# Editing a nanobody against a DUF222 domain-containing protein

The surface this nanobody covers on its target, a DUF222 domain-containing protein, consists of two helical stretches and the glycine-rich loop between them. It mixes hydrophobic side chains with polar groups and exposed backbone.

Target sequence: MEVRRPKVLDTHPGEEIVAWAREQLAIAQSILDNPGGGLLFATQTIGQVRSGLAERDATRWREVVELLDRAEDASVHREFGVARKLLDEAAAKVV

Starting nanobody: QVQLQESGGGLVQAGGSLRLSCTTSGRLPSNYIVSWFRQAPGEEREFVGAILYASGIADYADSVKGRFTISRDNAKNTFYLQMNSLKTEDTAVYYCAAGYYYALGNPEGYDYWGQGTQVTVSS

Folding the sequences together gives this model.
């Protein structure tokens, strides 16, 4: 049995990375709506998607990466409304 | 109904390593965490670390940070606790648990618990 590092991104070619990214962003959106103790999970999930998309195809995902960078920053500073709005915009562009 | 089962416990010398596994019987909600707790005799359960089920992001108690690593397999059926540089203070029964992300560190908030696996670190 093999455990992969880096994780999910290494096994998600093409269209699978889109589905993966959309799933992850939905989780982050859900946590940002009610962060509680889960803020670290949300901010790092956003960062994971940002870096994964940039690593896979920085040109294709440039706008999404920029939005996610800003969303991640807003989340760290607990500006949840701003972060959520930026996440929504990014998710809409993951096609 | 999800069931959790730990395995991999045993006797190990101080400074050694051991890897625990936690197997799930089914899928968890996407924003659940899978957490490891431990309990030494006469002590309360202590949070060790957690991994967000869907994303694989992990967080750790300060007492184990840098020595323990939580990971998961691709199918999200098995979660691992890799324990390095073990100390006698790490001797405990180790439990895996699953619950909503806001349960983090609070045993009362977890929905599913394994039966535990004994780890004994000898000097």
């Amino acid at each position: 049995m093999e455990v992969r590092r880096p994780k999910v991104l290494d096994t998600h070619p093409g269209e699978e990375i889109v589905a993966w990214a959309r799933e992850q962003l939905a989780i982050a959106q859900s946590i940002l709506d009610n962060p509680g103790g889960g803020l670290l999970f949300a901010t790092q999930t956003i960062g994971q998607v940002r870096s994964g998309l940039a690593e896979r195809d920085a040109t294709r995902w440039r706008e999404v990466v920029e939005l996610l960078d800003r969303a991640e920053d807003a989340s760290v500073h607990r500006e949840f409304g701003v972060a959520r709005k930026l996440l929504d915009e990014a998710a809409a562009k993951v096609v | 109904q999800v069931q959790l089962q730990e395995s991999g416990g045993g006797l190990v010398q101080a400074g050694g390593s051991l890897r625990l596994s936690c197997t799930t019987s089914g899928r968890l909600p996407s924003n659940y965490i899978v957490s490891w707790f431990r309990q030494a005799p006469g002590e309360e359960r202590e949070f060790v670390g957690a991994i967000l089920y869907a994303s694989g992001i992990a967080d750790y108690a300060d007492s184990v940070k840098g020595r323990f690593t939580i990971s998961r397999d691709n199918a999200k059926n098995t979660f691992y606790l890799q324990m390095n540089s073990l100390k006698t203070e790490d001797t405990a029964v180790y439990y895996c648990a699953a619950g909503y992300y806001y349960a983090l560190g609070n045993p009362e908030g977890y929905d599913y618990w394994g039966q535990g696996t004994q780890v004994t670190v000898s000097s």

All structures and binding effects here are predictions, not measurements, and may be mistaken. Numbering runs sequentially along each chain, without an antibody scheme, and residues belong to the nanobody unless marked as the target's. Each variant is compared with the template, the best design so far.

## A58T/L104V

Q: What comes of pairing A58T in CDR2 with L104V in CDR3?

A: Predicted affinity decreases sharply. A58 has no steady target contact, while L104 rests against target F41. The variant has no reliable pose. Valine may be too short to reach the ring, but the edits cannot be separated.

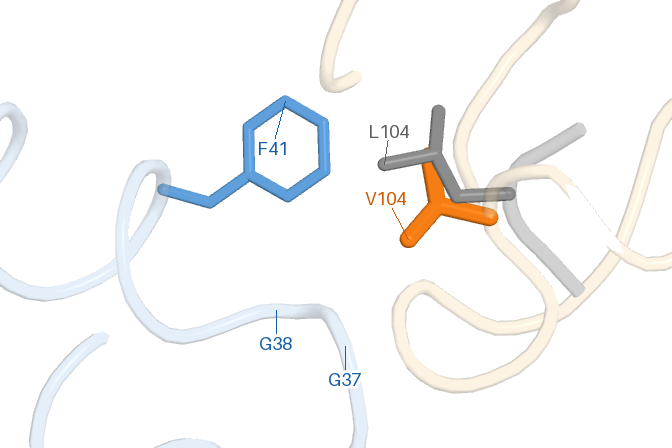
L104V beside target G37, G38 and F41, with the old side chain gray, the new one orange and target residues blue. Dashes in these pictures mark polar contacts in a single prediction; some don't hold up in repeat predictions, and the text doesn't count them.

## I33L

Q: Does I33L, which moves a side-chain branch in CDR1, make a difference?

A: Predicted affinity stays about the same. Both isomers touch target F41, suggesting that either hydrophobic shape serves. The template keeps I33.

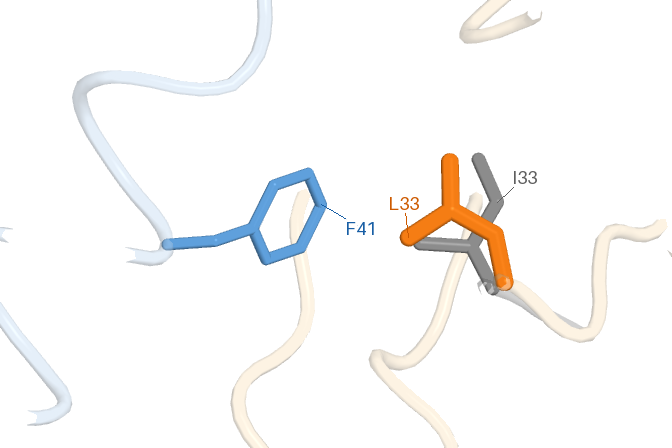
I33L beside target F41.

## Y101Q

Q: How does Y101Q, an amide for an aromatic ring in CDR3, fare?

A: It brings a large decrease in predicted affinity. Y101 lies against target I31 and G38 and hydrogen-bonds to the backbone of target N34. With glutamine, the nanobody cannot be placed confidently. Glutamine can donate hydrogen bonds, but probably lacks the ring's reach and packing surface.

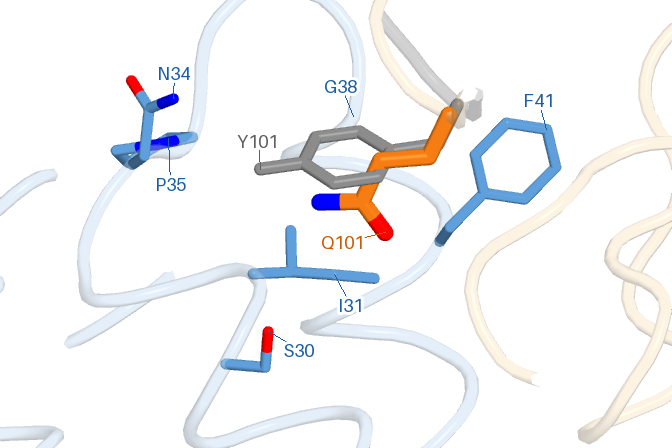
Y101Q laid onto the template's pose, near target I31, N34 and G38.

## Y101K/L104V

Q: What happens when CDR3 takes Y101K and L104V together?

A: Predicted affinity decreases steeply. The original residues meet target I31, N34, G38 and F41, and no dependable pose emerges for the variant. Putting a charge beside a hydrophobic patch and shortening the leucine could both contribute.

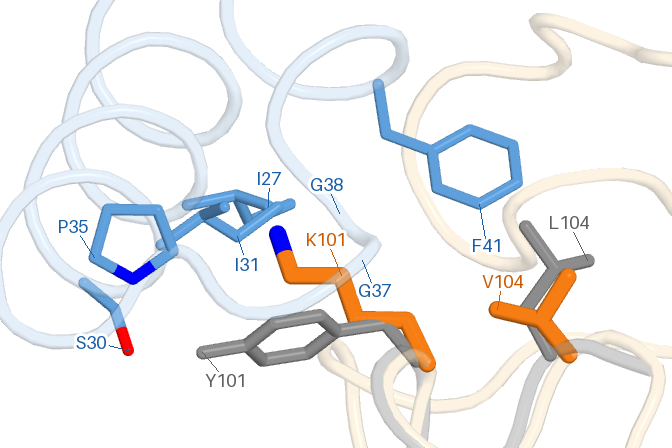
Y101K/L104V overlaid on the template's pose, near target I31, G38 and F41.

## L52M

Q: What does L52M, a longer hydrophobic side chain in CDR2, do?

A: Predicted affinity decreases. L52 sits against target F41, whereas the variant's placement is uncertain. Branched leucine may fit the ring better than flexible methionine.

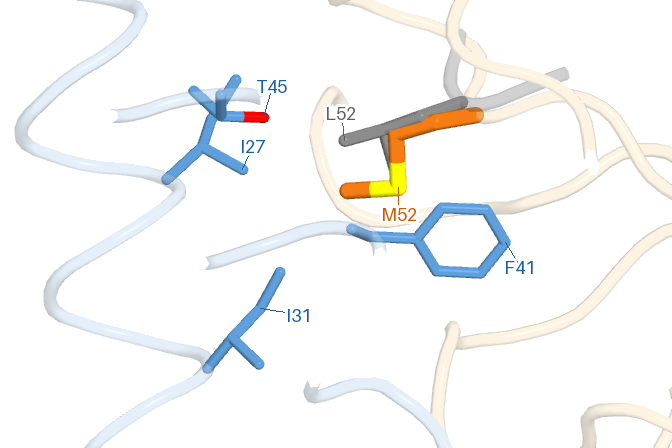
L52M with target I27, I31, F41 and T45.

## L104A

Q: How does CDR3 respond to L104A?

A: The decrease in predicted affinity is large. Alanine removes most of the side chain that meets target F41, and no convincing pose remains. This single edit suggests that hydrophobic reach matters here, consistent with both L104V variants.

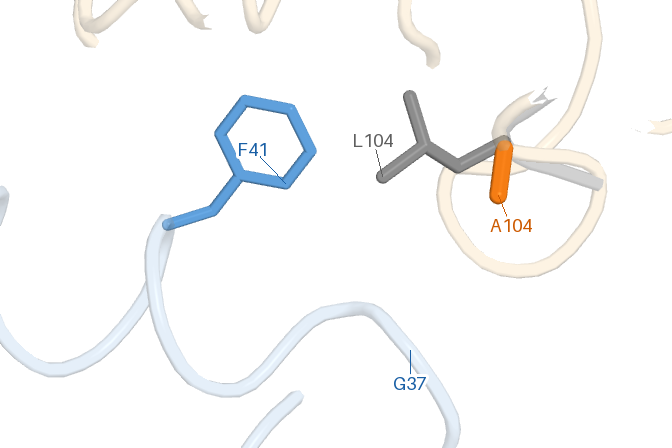
L104A laid onto the template's pose, beside target G37 and F41.

## I57S/Y101Q

Q: What follows from combining I57S in CDR2 with Y101Q?

A: Predicted affinity decreases greatly. I57 normally spans target F41, Q44 and Q48, while Y101 reaches the target's loop. The variant has no trustworthy pose. Y101Q is already very costly alone, so serine's share is unknown.

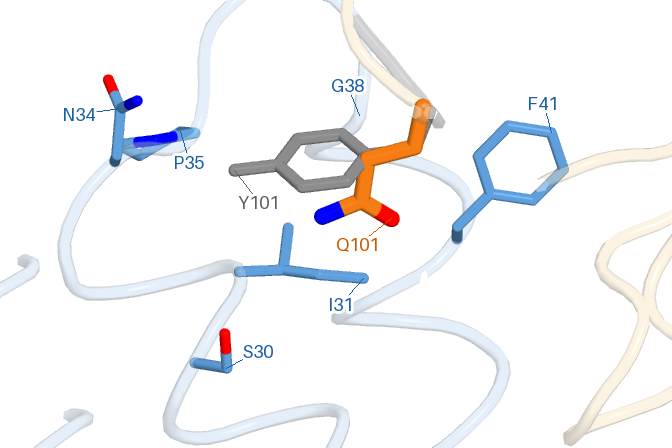
The Y101Q edit of this pair, overlaid on the template's pose near target I31, N34 and G38.

## G105K

Q: What is the effect of giving CDR3 a lysine through G105K?

A: Predicted affinity decreases. Neither residue touches the target steadily. Elsewhere, L104 gains contact with target G37, and S55 loses its hydrogen bond to target T45. Replacing flexible glycine may alter how the loop sits, an indirect effect.

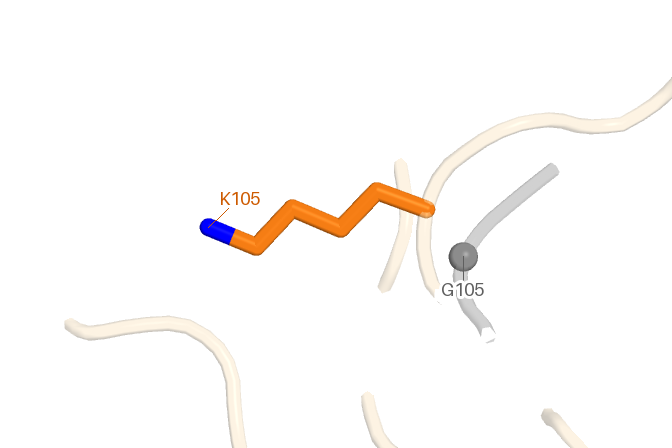
G105K, with no target residue close enough to draw.

## D59F

Q: How does D59F, an aromatic ring for an acid in CDR2, turn out?

A: A sharp decrease in predicted affinity follows. D59 touches target L40, which might seem to invite a hydrophobic partner, yet the variant cannot be positioned reliably. The ring may be too bulky, or aspartate may contribute something the contacts do not show.

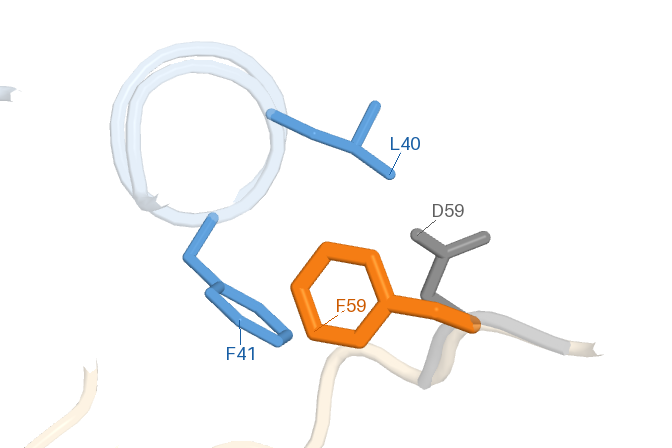
D59F laid onto the template's pose, beside target L40 and F41.

## A50L/I57G

Q: What if CDR2 gains bulk through A50L and sheds it through I57G?

A: Predicted affinity decreases substantially. A50 only grazes target F41, while I57 covers target F41, Q44 and Q48. The new pose is unresolved. Leucine could crowd the ring and glycine could leave a gap, but neither effect is isolated.

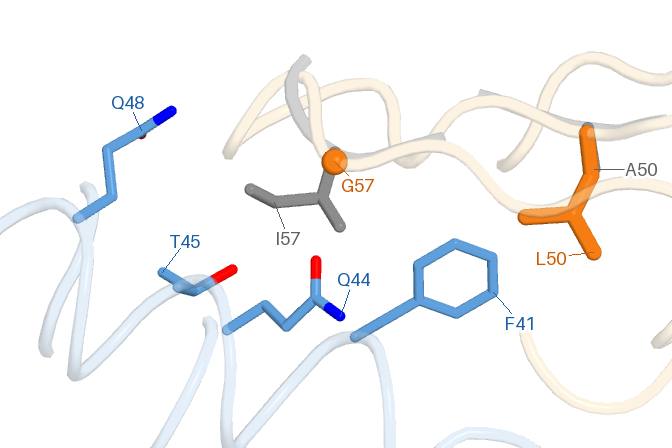
A50L/I57G overlaid on the template's pose, with target F41, Q44, T45 and Q48.

## N31I/S55N

Q: What comes of N31I in CDR1 together with S55N in CDR2?

A: Predicted affinity increases, and this variant becomes the template. N31 only brushes target S30, whereas the new isoleucine packs against target I27. S55 hydrogen-bonds to target T45 and has a backbone-mediated bond with target Q48; asparagine instead bonds to target Q24 and T45.

The pose also shifts. I57 gains target T45 and L104 gains target G37, while A54 loses target Q24 and I27, and Y101 loses target G38. A hydrophobic pairing and an amide bridging polar residues are both plausible benefits, but neither edit can claim the credit alone.

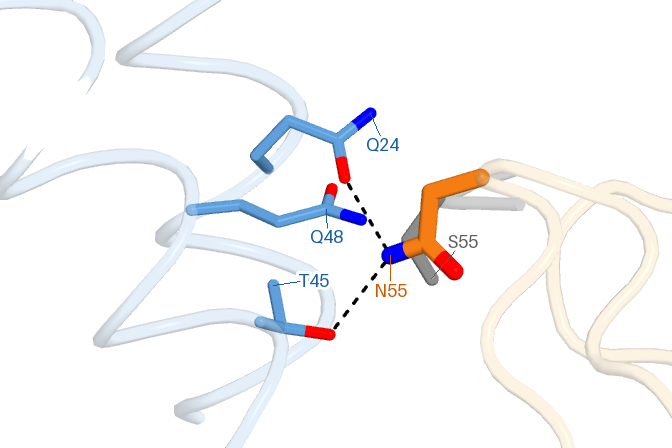
S55N with target Q24, T45 and Q48.

## A103K

Q: What does a lysine in CDR3, through A103K, do to the new template?

A: Predicted affinity increases, so A103K is carried forward with N31I/S55N. Neither alanine nor lysine has a steady target contact. However, Y101 regains target G38, and the backbone of Y102 forms a hydrogen bond with that of target G37. The edit may favor a CDR3 shape that matches the target's loop, where glycines leave the backbone accessible.

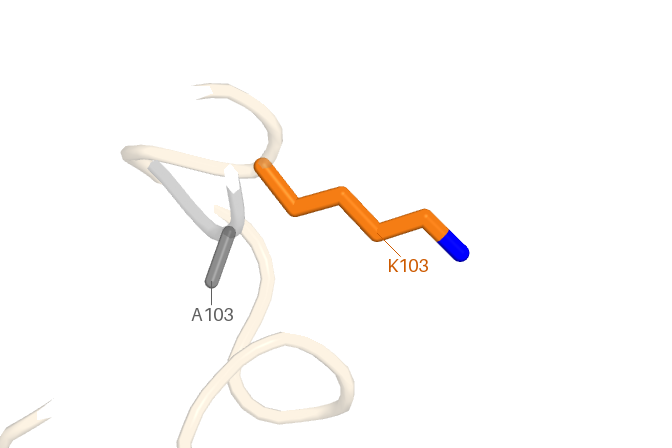
A103K, with no target residue near enough to show.

## Y102I

Q: How does Y102I, a branched aliphatic residue in CDR3, compare?

A: Predicted affinity decreases sharply. Y102 lies against target G36 and bonds to target G37, while the variant lacks a credible pose. Although that bond uses only backbone atoms, a flat ring resting on glycine may help hold it in place.

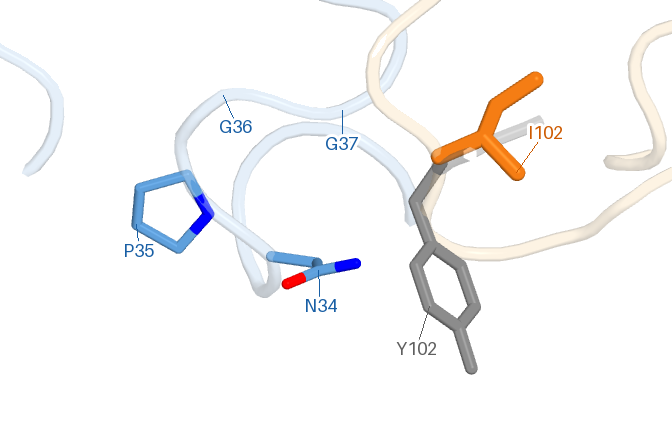
Y102I beside target N34, P35, G36 and G37.

## Y101F

Q: What happens when Y101F removes just a hydroxyl from CDR3?

A: There is a large decrease in predicted affinity. Phenylalanine keeps contact with target I31 and picks up target S30 and P35, but loses target G38 and the hydrogen bond to the backbone of target N34. The hydroxyl probably anchors the ring in position.

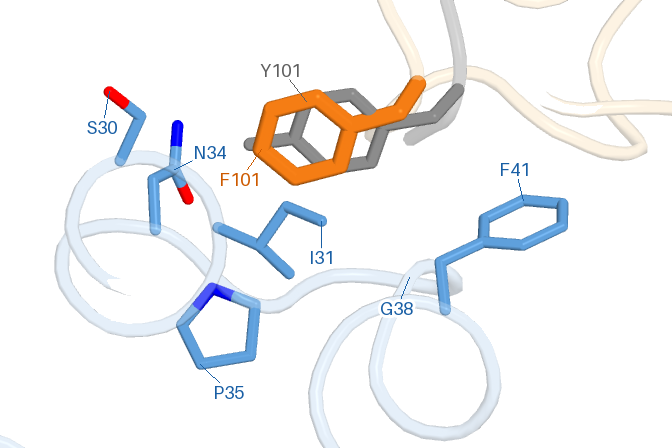
Y101F with target S30, I31, N34, P35 and G38.

## I31F/Y101W

Q: How do the larger side chains of I31F in CDR1 and Y101W in CDR3 fare?

A: Predicted affinity decreases steeply. F31 still meets target I27, W101 still meets target I31 and G38, and N74 gains a hydrogen bond to target K7. But position 101 no longer bonds to target N34, nor Y102 to target G37. Losing that hold on the loop may explain the result, though either edit could contribute.

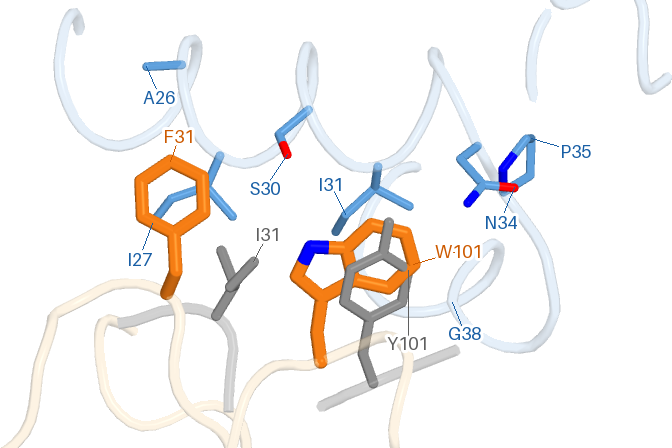
I31F/Y101W near target I27, I31, N34 and G38.

## I31Y/Y101T

Q: What about I31Y/Y101T, which adds a tyrosine to CDR1 and takes one from CDR3?

A: Predicted affinity decreases greatly. The template's residues reach target I27, I31, N34 and G38, but the variant's placement is unclear. Threonine's hydroxyl is probably too close to its own backbone to stand in for tyrosine's, and the effect of I31Y alone is unknown.

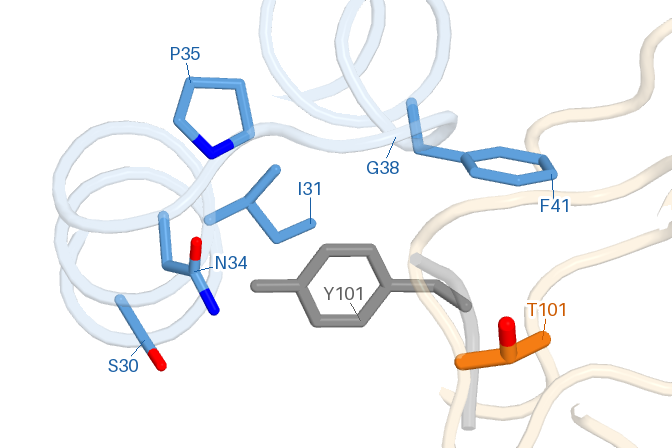
Y101T laid onto the template's pose, near target I31, N34 and G38.

## D59V

Q: What does D59V, a small hydrophobic residue in CDR2, change?

A: Predicted affinity decreases. Valine keeps the contacts that aspartate makes in this template, with target L40 and F41, and adds target M1 and V3. The contacts do not explain the decrease, though together with D59F it suggests a preference for aspartate's polarity or charge.

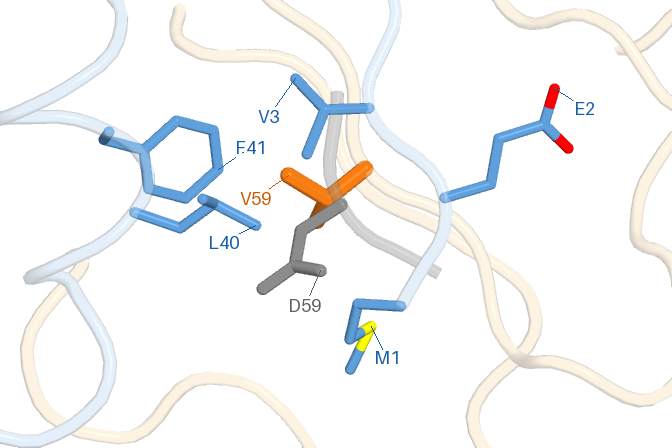
D59V with target M1, E2, V3, L40 and F41.

## The design with N31I/S55N/A103K

The best design overall carries N31I/S55N/A103K. Its predicted affinity shows a large increase over the start, and its interface is modelled with moderate confidence.

Final nanobody: QVQLQESGGGLVQAGGSLRLSCTTSGRLPSIYIVSWFRQAPGEEREFVGAILYANGIADYADSVKGRFTISRDNAKNTFYLQMNSLKTEDTAVYYCAAGYYYKLGNPEGYDYWGQGTQVTVSS

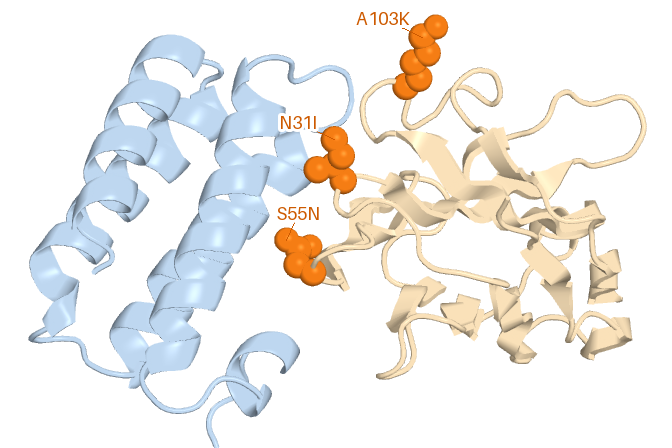
The whole final complex, with the target pale blue, the nanobody pale orange and the N31I/S55N/A103K side chains as orange spheres.

## What this target wants from a binder

The predictions favor a hydrophobic cluster around target F41, built from I33, L52, I57 and L104. Position 33 also accepts leucine, while 52 and 104 do best with leucine among the residues tried. Nearby, they favor the combination of isoleucine at 31, against target I27, and asparagine at 55, bonding to target Q24 and T45.

At the target's loop, they favor tyrosine at 101, apparently for both ring and hydroxyl, and tyrosine at 102, against target G36 and G37. Lysine at 103 seems to help indirectly.

The predictions argue against replacing either tyrosine, trimming L104, making D59 hydrophobic or putting lysine at 105. Shrinking I57 also looks risky, although it is tried only alongside other edits.